The nanobody in this study covered a helical surface of an Hpt domain-containing protein from Alphaproteobacteria. One stretch of the site presented a glutamate, a hydrophobic patch of isoleucine and leucine, and an arginine. The other was rich in acidic side chains.

Target sequence: MTTQNSARSDLPPALQKAIEETRLRFIETVCGRLPEVEALHIEILRNPADVEAQKKLSFIVHRLSGIAATVGYPELGATAAEIEGILAQFDQSADVKDILTGQVETLLDHMEDAIIDAS

Starting nanobody: EVQLVESGGGLVQPGGSLRLSCAASGFIPNVLFSYWVRQAPGKGLEWVSEIYKRSGHTKYPDSVKGRFTISRDNAKNTLYLQMNSLRPEDTAVYYCAKATVGPGGDYSDYRGQGTLVTVSS

Co-folded model of the target and the binder:
Amino acid sequence: MTTQNSARSDLPPALQKAIEETRLRFIETVCGRLPEVEALHIEILRNPADVEAQKKLSFIVHRLSGIAATVGYPELGATAAEIEGILAQFDQSADVKDILTGQVETLLDHMEDAIIDAS
Amino acid sequence: EVQLVESGGGLVQPGGSLRLSCAASGFIPNVLFSYWVRQAPGKGLEWVSEIYKRSGHTKYPDSVKGRFTISRDNAKNTLYLQMNSLRPEDTAVYYCAKATVGPGGDYSDYRGQGTLVTVSS
């Protein structure tokens, strides 16, 4: 049985170290991707029909969602997955644009929070 | 109710430097980026710099790249524009602004009243 809730005392030391190393590399990735996600957010708001920006953002959020929960950032991962779903069906209606805007702002908040947490 | 107030303008000789400041009098929600625009006599608005809220990524048009530097102090809620190697063509009213996003994903802006920079012998 494996528990995932701040269970450092429940895990062998070698596994705890591997998870922590993966978490640190994830934070490094978040630091590098934050400016890119922010720029893509602004590009999509300026031009909602920009398919290239949508594809780039979709790739980034796909990658973030695959790791985040495992290393202790499940809300970041869930928000990233929701954005990927929105982009897959993006019709540029005002309602969908508003939802996307809110979710990307939330993702950026989670990314900033993860960076601050690791500092 | 929220105001952006520019300061630091004035008369300067060609080749000189000025530092503009922009103070915000209150909280502005949902800011995406902050920027400076200028309006030379008889001309339209020209974007001269922007800085993204979260990453601090900066952008400049070729006309000022290498001479102007946008920066900020988040603790003081203040935006700056350092202008070096000034030319007579830089003479303008300079406005600071903050781009915000509203319902439906549309932009809106807060913009100050401007500060005059005159570059002349």

Residues were numbered sequentially along each chain, without an antibody scheme. All structures were generated by computation, and effects on binding were predicted from them rather than measured.

At the start, the binder's CDR2 gathered around target Glu38. Binder Tyr52 lay across target Glu38, Ala39 and Ile42, binder Ser55 hydrogen-bonded to that glutamate, and binder Arg54 formed salt bridges with target Glu105, Asp109 and Glu112. Leu32 and Phe33 of CDR1, with Tyr107 of CDR3, covered target Ile42, Leu45 and Arg46.

## Mutant 1: H57Y

H57Y, in CDR2, gave a predicted gain over the starting design, and this mutant became the current lead. Neither histidine nor tyrosine kept a steady contact with the target, so the contacts left the gain unexplained.

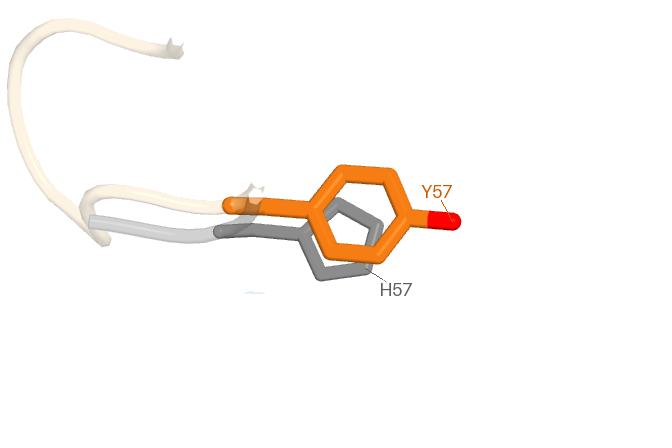
H57Y is shown with the old side chain gray and the new one orange; target residues, blue in close-ups, are too distant to appear here. Each close-up shows one of several predicted models, with close polar atoms joined by dashes; the text counts only contacts that most of the models share.

## Mutant 2: F33L

With F33L in CDR1, the modelled interface improved, and the change was kept. Phenylalanine had touched target Ile42 and Arg46, whereas leucine touched only Ile42. Binder Leu32 now reached that isoleucine too, and binder Ser55 met target Leu34. Target Arg46 lost both a salt bridge to binder Glu50 and an unfavorable proximity to binder Lys59. The smaller side chain may have let the loops settle more closely.

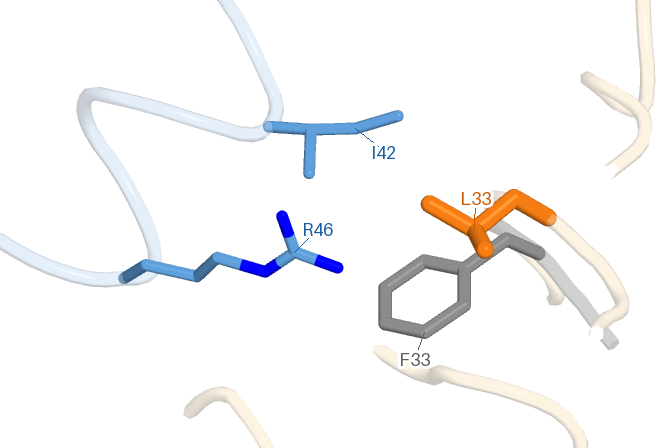
F33L is shown beside target Ile42 and Arg46.

## Mutant 3: Y52K

The CDR2 change Y52K ranked worse than the current lead. Tyrosine had covered target Glu38, Ala39 and Ile42, but lysine paired with target Asp109 and Asp113 in a different binding pose. The new salt bridges apparently did not repay the loss of the original fit.

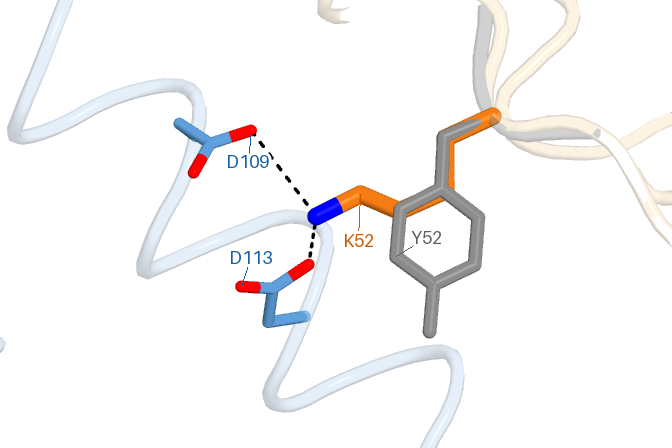
Y52K is shown with target Asp109 and Asp113, the old binder superimposed on the new pose.

## Mutant 4: K53H, R54N, G104Y

Combining K53H and R54N in CDR2 with G104Y in CDR3 produced a large predicted loss. The binder could no longer be placed reliably, so its new contacts were unknown. In the current lead, binder Lys53 and Gly104 made backbone hydrogen bonds to target Glu38 and Asp98, respectively, while binder Arg54 engaged the acidic cluster. Removing positive charge there was plausibly costly, but no single change could be blamed.

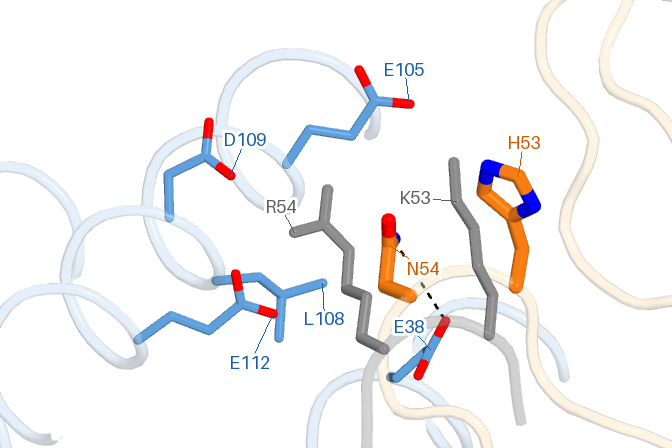
R54N and K53H are shown with target Glu38, Glu105, Leu108, Asp109 and Glu112.

## Mutant 5: L32V, R54Y, G104Y

Predicted affinity decreased sharply with L32V, R54Y and G104Y. Binder Val32 only grazed target Ile42 and Leu45, where leucine had rested. Binder Tyr54 hydrogen-bonded to target Glu105 and Asp109 but could not form arginine's salt bridges, and binder Tyr104 lost the backbone hydrogen bond to target Asp98. Any of these could have contributed.

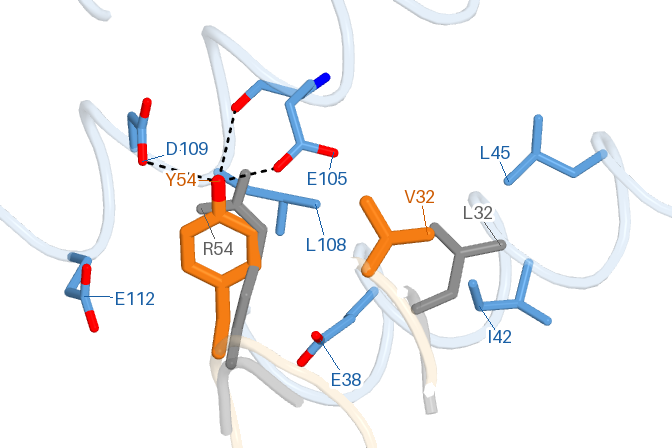
R54Y and L32V are shown among target residues including Ile42, Leu45, Glu105 and Asp109.

## Mutant 6: L33I, R54H, Y107F

The mutant carrying L33I, R54H and Y107F ranked about level with the current lead and was not kept. Binder Ile33 still touched target Ile42, and binder Phe107 retained its packing while losing a hydrogen bond to target Arg46. Binder His54 replaced the salt bridges with hydrogen bonds to target Glu105 and Glu112. Binder Lys53 gained a salt bridge to target Glu105, which may have compensated.

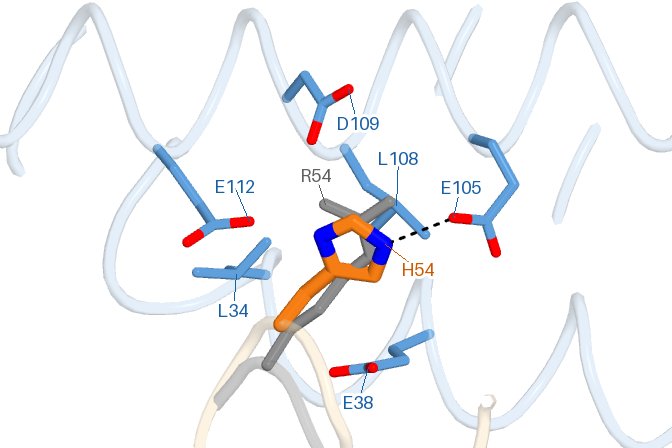
R54H is shown with target Leu34, Glu38, Glu105, Leu108, Asp109 and Glu112.

## Mutant 7: L32Y

The L32Y mutant was predicted to bind worse. Tyrosine kept contact with target Ile42 and hydrogen-bonded to target Glu105, but gave up target Leu45. Binder Ser55 and Val101 also lost packing against target Leu34 and Thr101, respectively. The longer, polar-tipped side chain probably fitted this hydrophobic patch less well.

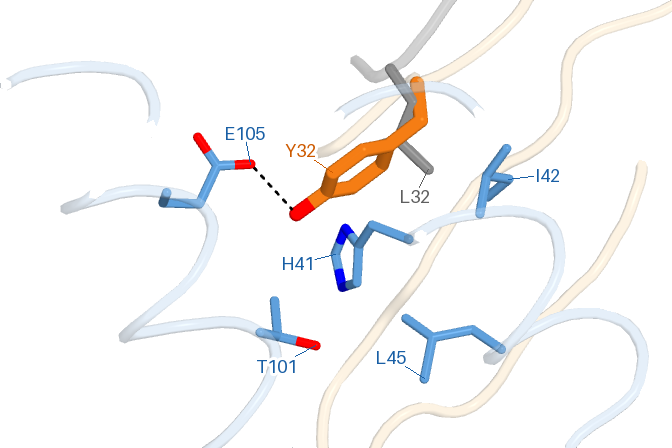
L32Y is shown with target His41, Ile42, Leu45, Thr101 and Glu105.

## Mutant 8: S55D

A large predicted loss followed S55D in CDR2. Serine had nestled against target Leu34 and Pro35 and hydrogen-bonded to target Glu38 through both backbone and side chain. With aspartate, no dependable pose emerged. Replacing a hydroxyl donor with a carboxylate probably turned attraction to the glutamate into repulsion.

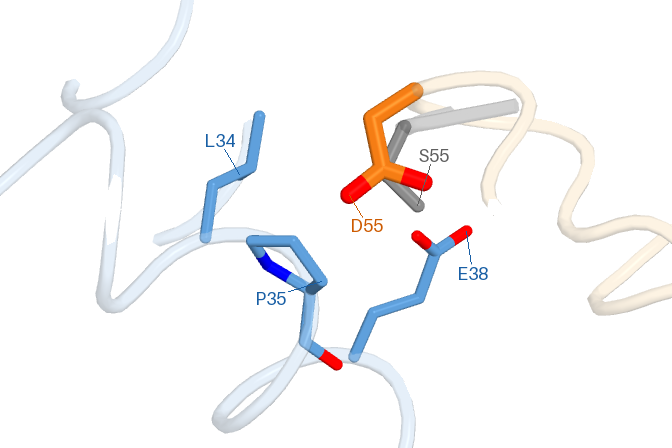
S55D is superimposed on the earlier design's pose, beside target Leu34, Pro35 and Glu38.

## Mutant 9: Y52I

The modelled interface deteriorated greatly with Y52I. Isoleucine touched target Glu38 but no longer covered target Ala39 or Ile42, and packing was lost elsewhere, including that of binder Tyr107 on target Leu45. Hydrophobicity alone seemed insufficient: like lysine, isoleucine lacked the broad face of the ring.

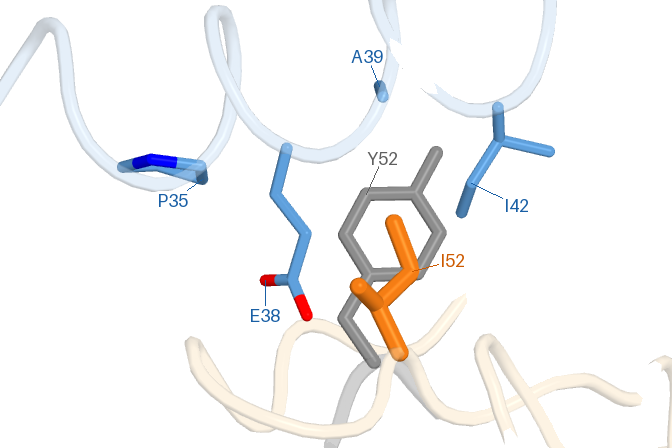
Y52I is shown with target Pro35, Glu38, Ala39 and Ile42.

## Mutant 10: K53R

K53R left predicted affinity essentially unchanged and was not adopted. A backbone hydrogen bond to target Glu38 gave way to a salt bridge with target Glu105, apparently an even exchange for this CDR2 position.

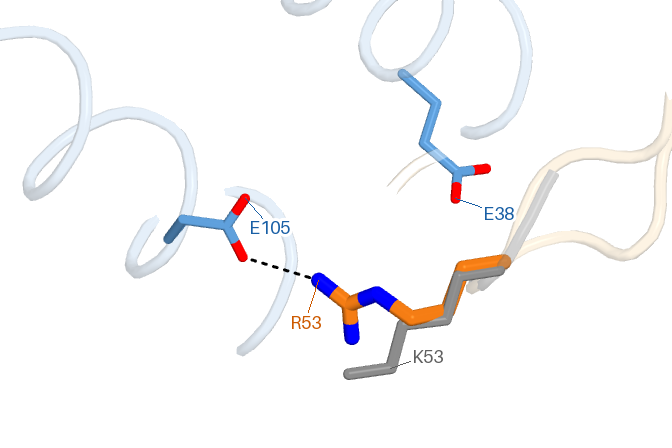
K53R is shown with target Glu38 and Glu105.

## Mutant 11: A99L, D106L, Y107N

The CDR3 changes A99L, D106L and Y107N together ranked better, and all entered the current lead. Binder Leu106 lay against target Leu45 and Arg46, where aspartate had made no lasting contact. It took over from binder Tyr107, whose asparagine replacement was disengaged, while binder Leu99 only brushed target Arg46. The loop thus covered the same patch from another position, although the predicted gain could be assigned only to the combination.

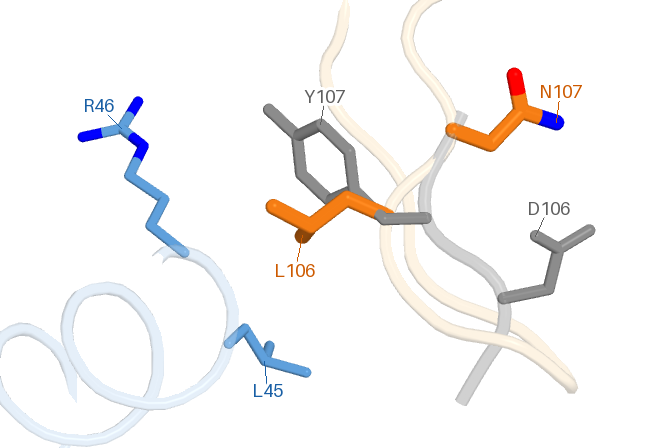
Y107N and D106L are shown with target Leu45 and Arg46, the old binder superimposed on the new pose.

## Mutant 12: L32Y, R54N, L106V

With L32Y, R54N and L106V, the nanobody was predicted to bind far worse. Binder Val106 preserved contact with target Leu45 and Arg46, but binder Tyr32 left the hydrophobic patch for target His41 and Glu105. Binder Asn54 held only target Glu38, abandoning the acidic cluster. The changes at binder positions 32 and 54 were therefore the likelier causes.

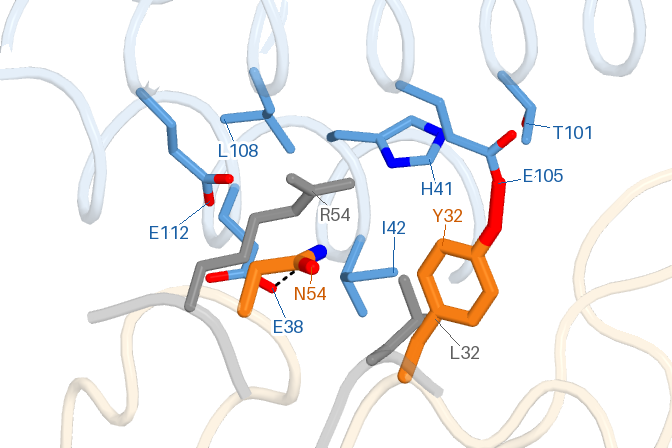
R54N and L32Y are shown among target residues including Glu38, His41, Ile42 and Glu105.

## Mutant 13: R54Y

R54Y alone ranked far worse. Tyrosine packed broadly, kept the backbone hydrogen bond to target Glu38 and hydrogen-bonded to target Asp109, yet the salt bridges to target Glu105, Asp109 and Glu112 disappeared. A bulky neutral ring seemed a poor substitute for arginine among these carboxylates.

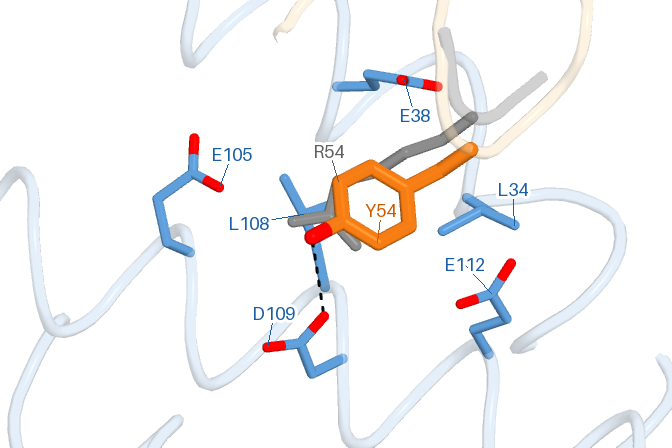
R54Y is shown with target Leu34, Glu38, Glu105, Leu108, Asp109 and Glu112.

## Mutant 14: L106H

L106H brought no clear predicted gain or loss, and the current lead stood. Histidine left target Leu45 and Arg46 and only skimmed target Asp98, while binder Leu32 gained contact with target His41. The packing of binder Leu106 thus appeared dispensable.

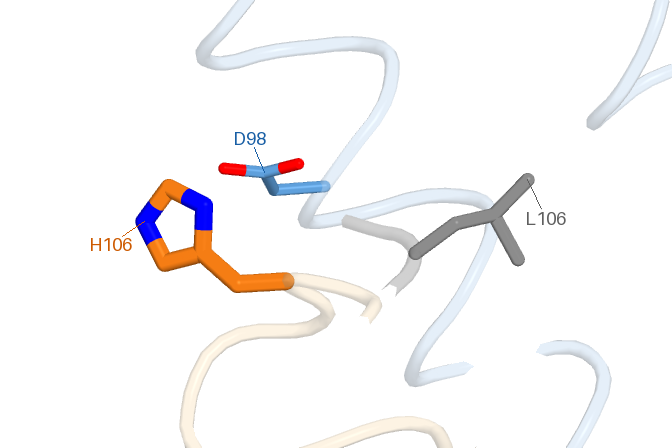
L106H is shown with target Asp98, the old binder superimposed on the new pose.

## Mutant 15: L32A, L33R, L106V

Together, L32A, L33R and L106V caused a steep decrease in predicted affinity. The binder adopted another pose, with its Ala32 against target Glu112, its Arg33 paired with target Glu112 and Asp113, and its Val106 against target Ile116 and Ser119. Losing both CDR1 leucines may have released the loop from target Ile42.

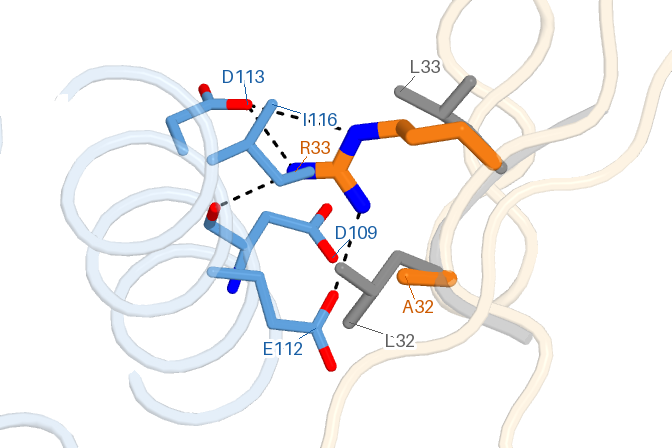
L33R and L32A are shown with target Asp109, Glu112, Asp113 and Ile116, the old binder superimposed on the new pose.

## Mutant 16: S55E

The S55E mutant ranked far worse. Serine had touched target Pro35 and hydrogen-bonded to target Glu38, whereas glutamate left the binder's placement uncertain. This echoed aspartate and suggested that an acid of either length was repelled by target Glu38.

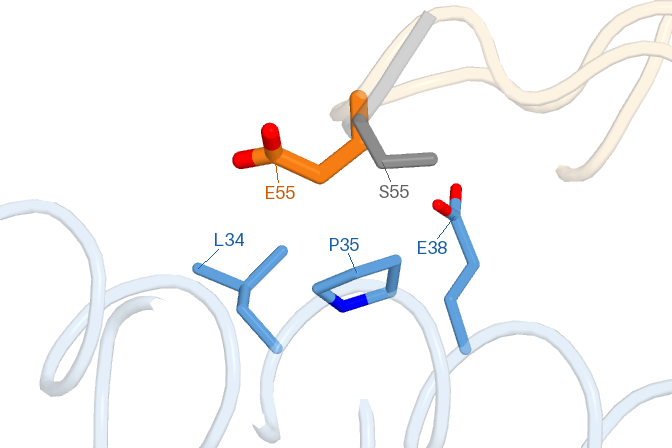
S55E is shown with target Leu34, Pro35 and Glu38.

## Mutant 17: L106Q

Predicted affinity held about steady with L106Q, which was not retained. Like histidine, glutamine gave up target Leu45 and Arg46 for a marginal contact with target Asp98, and binder Leu32 again reached target His41. This CDR3 position evidently tolerated polar residues.

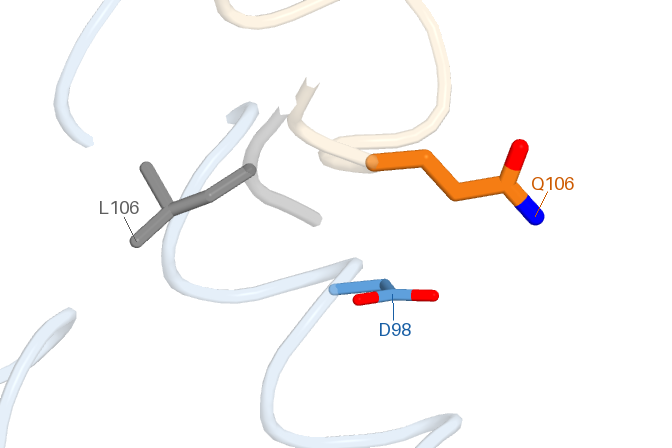
L106Q is shown with target Asp98, the old binder superimposed on the new pose.

## Mutant 18: L32I

The L32I mutant was predicted to bind about as well as the current lead and did not replace it. Isoleucine made only glancing contact with target Ile42 and Leu45, where leucine had packed. The contacts did not explain this tolerance, though similar size and hydrophobicity may have sufficed.

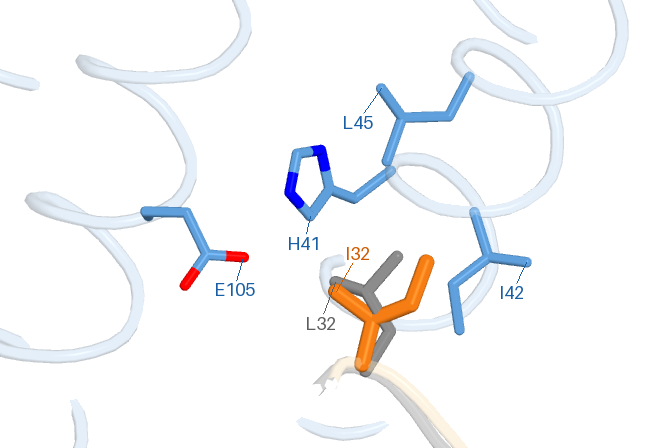
L32I is shown with target His41, Ile42, Leu45 and Glu105.

## The resulting design

Mutant 11 was the best overall and ranked far better than the start. It carried F33L, H57Y, A99L, D106L and Y107N, and its interface was predicted with confidence.

Final sequence: EVQLVESGGGLVQPGGSLRLSCAASGFIPNVLLSYWVRQAPGKGLEWVSEIYKRSGYTKYPDSVKGRFTISRDNAKNTLYLQMNSLRPEDTAVYYCAKLTVGPGGLNSDYRGQGTLVTVSS

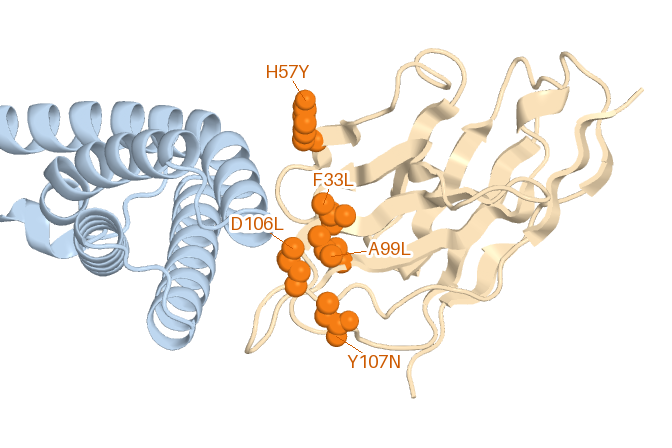
The whole final complex is shown with the target pale blue, the binder pale orange and side chains that differ from the start as orange spheres.

The predictions favored a binder anchored through CDR2: a broad aromatic Tyr52 over target Glu38, Ala39 and Ile42, a small hydrogen-bonding Ser55 beside target Glu38, and Arg54 reaching target Glu105, Asp109 and Glu112. Histidine was the only tolerated replacement for that arginine, and it was tested only alongside other changes.

Around target Ile42 and Leu45, they favored leucine-sized aliphatic residues at binder positions 32 and 33. CDR3 was more permissive: its Val101 and Leu106 covered target Leu45, but histidine or glutamine served about equally at position 106. Binder Tyr57 was favored without a steady contact. The choices to avoid in the binder, by these predictions, were an acid at 55, loss of the ring at 52, and tyrosine at 32 or 54. Combinations that shortened residue 32 or put asparagine at 54 also ranked far worse.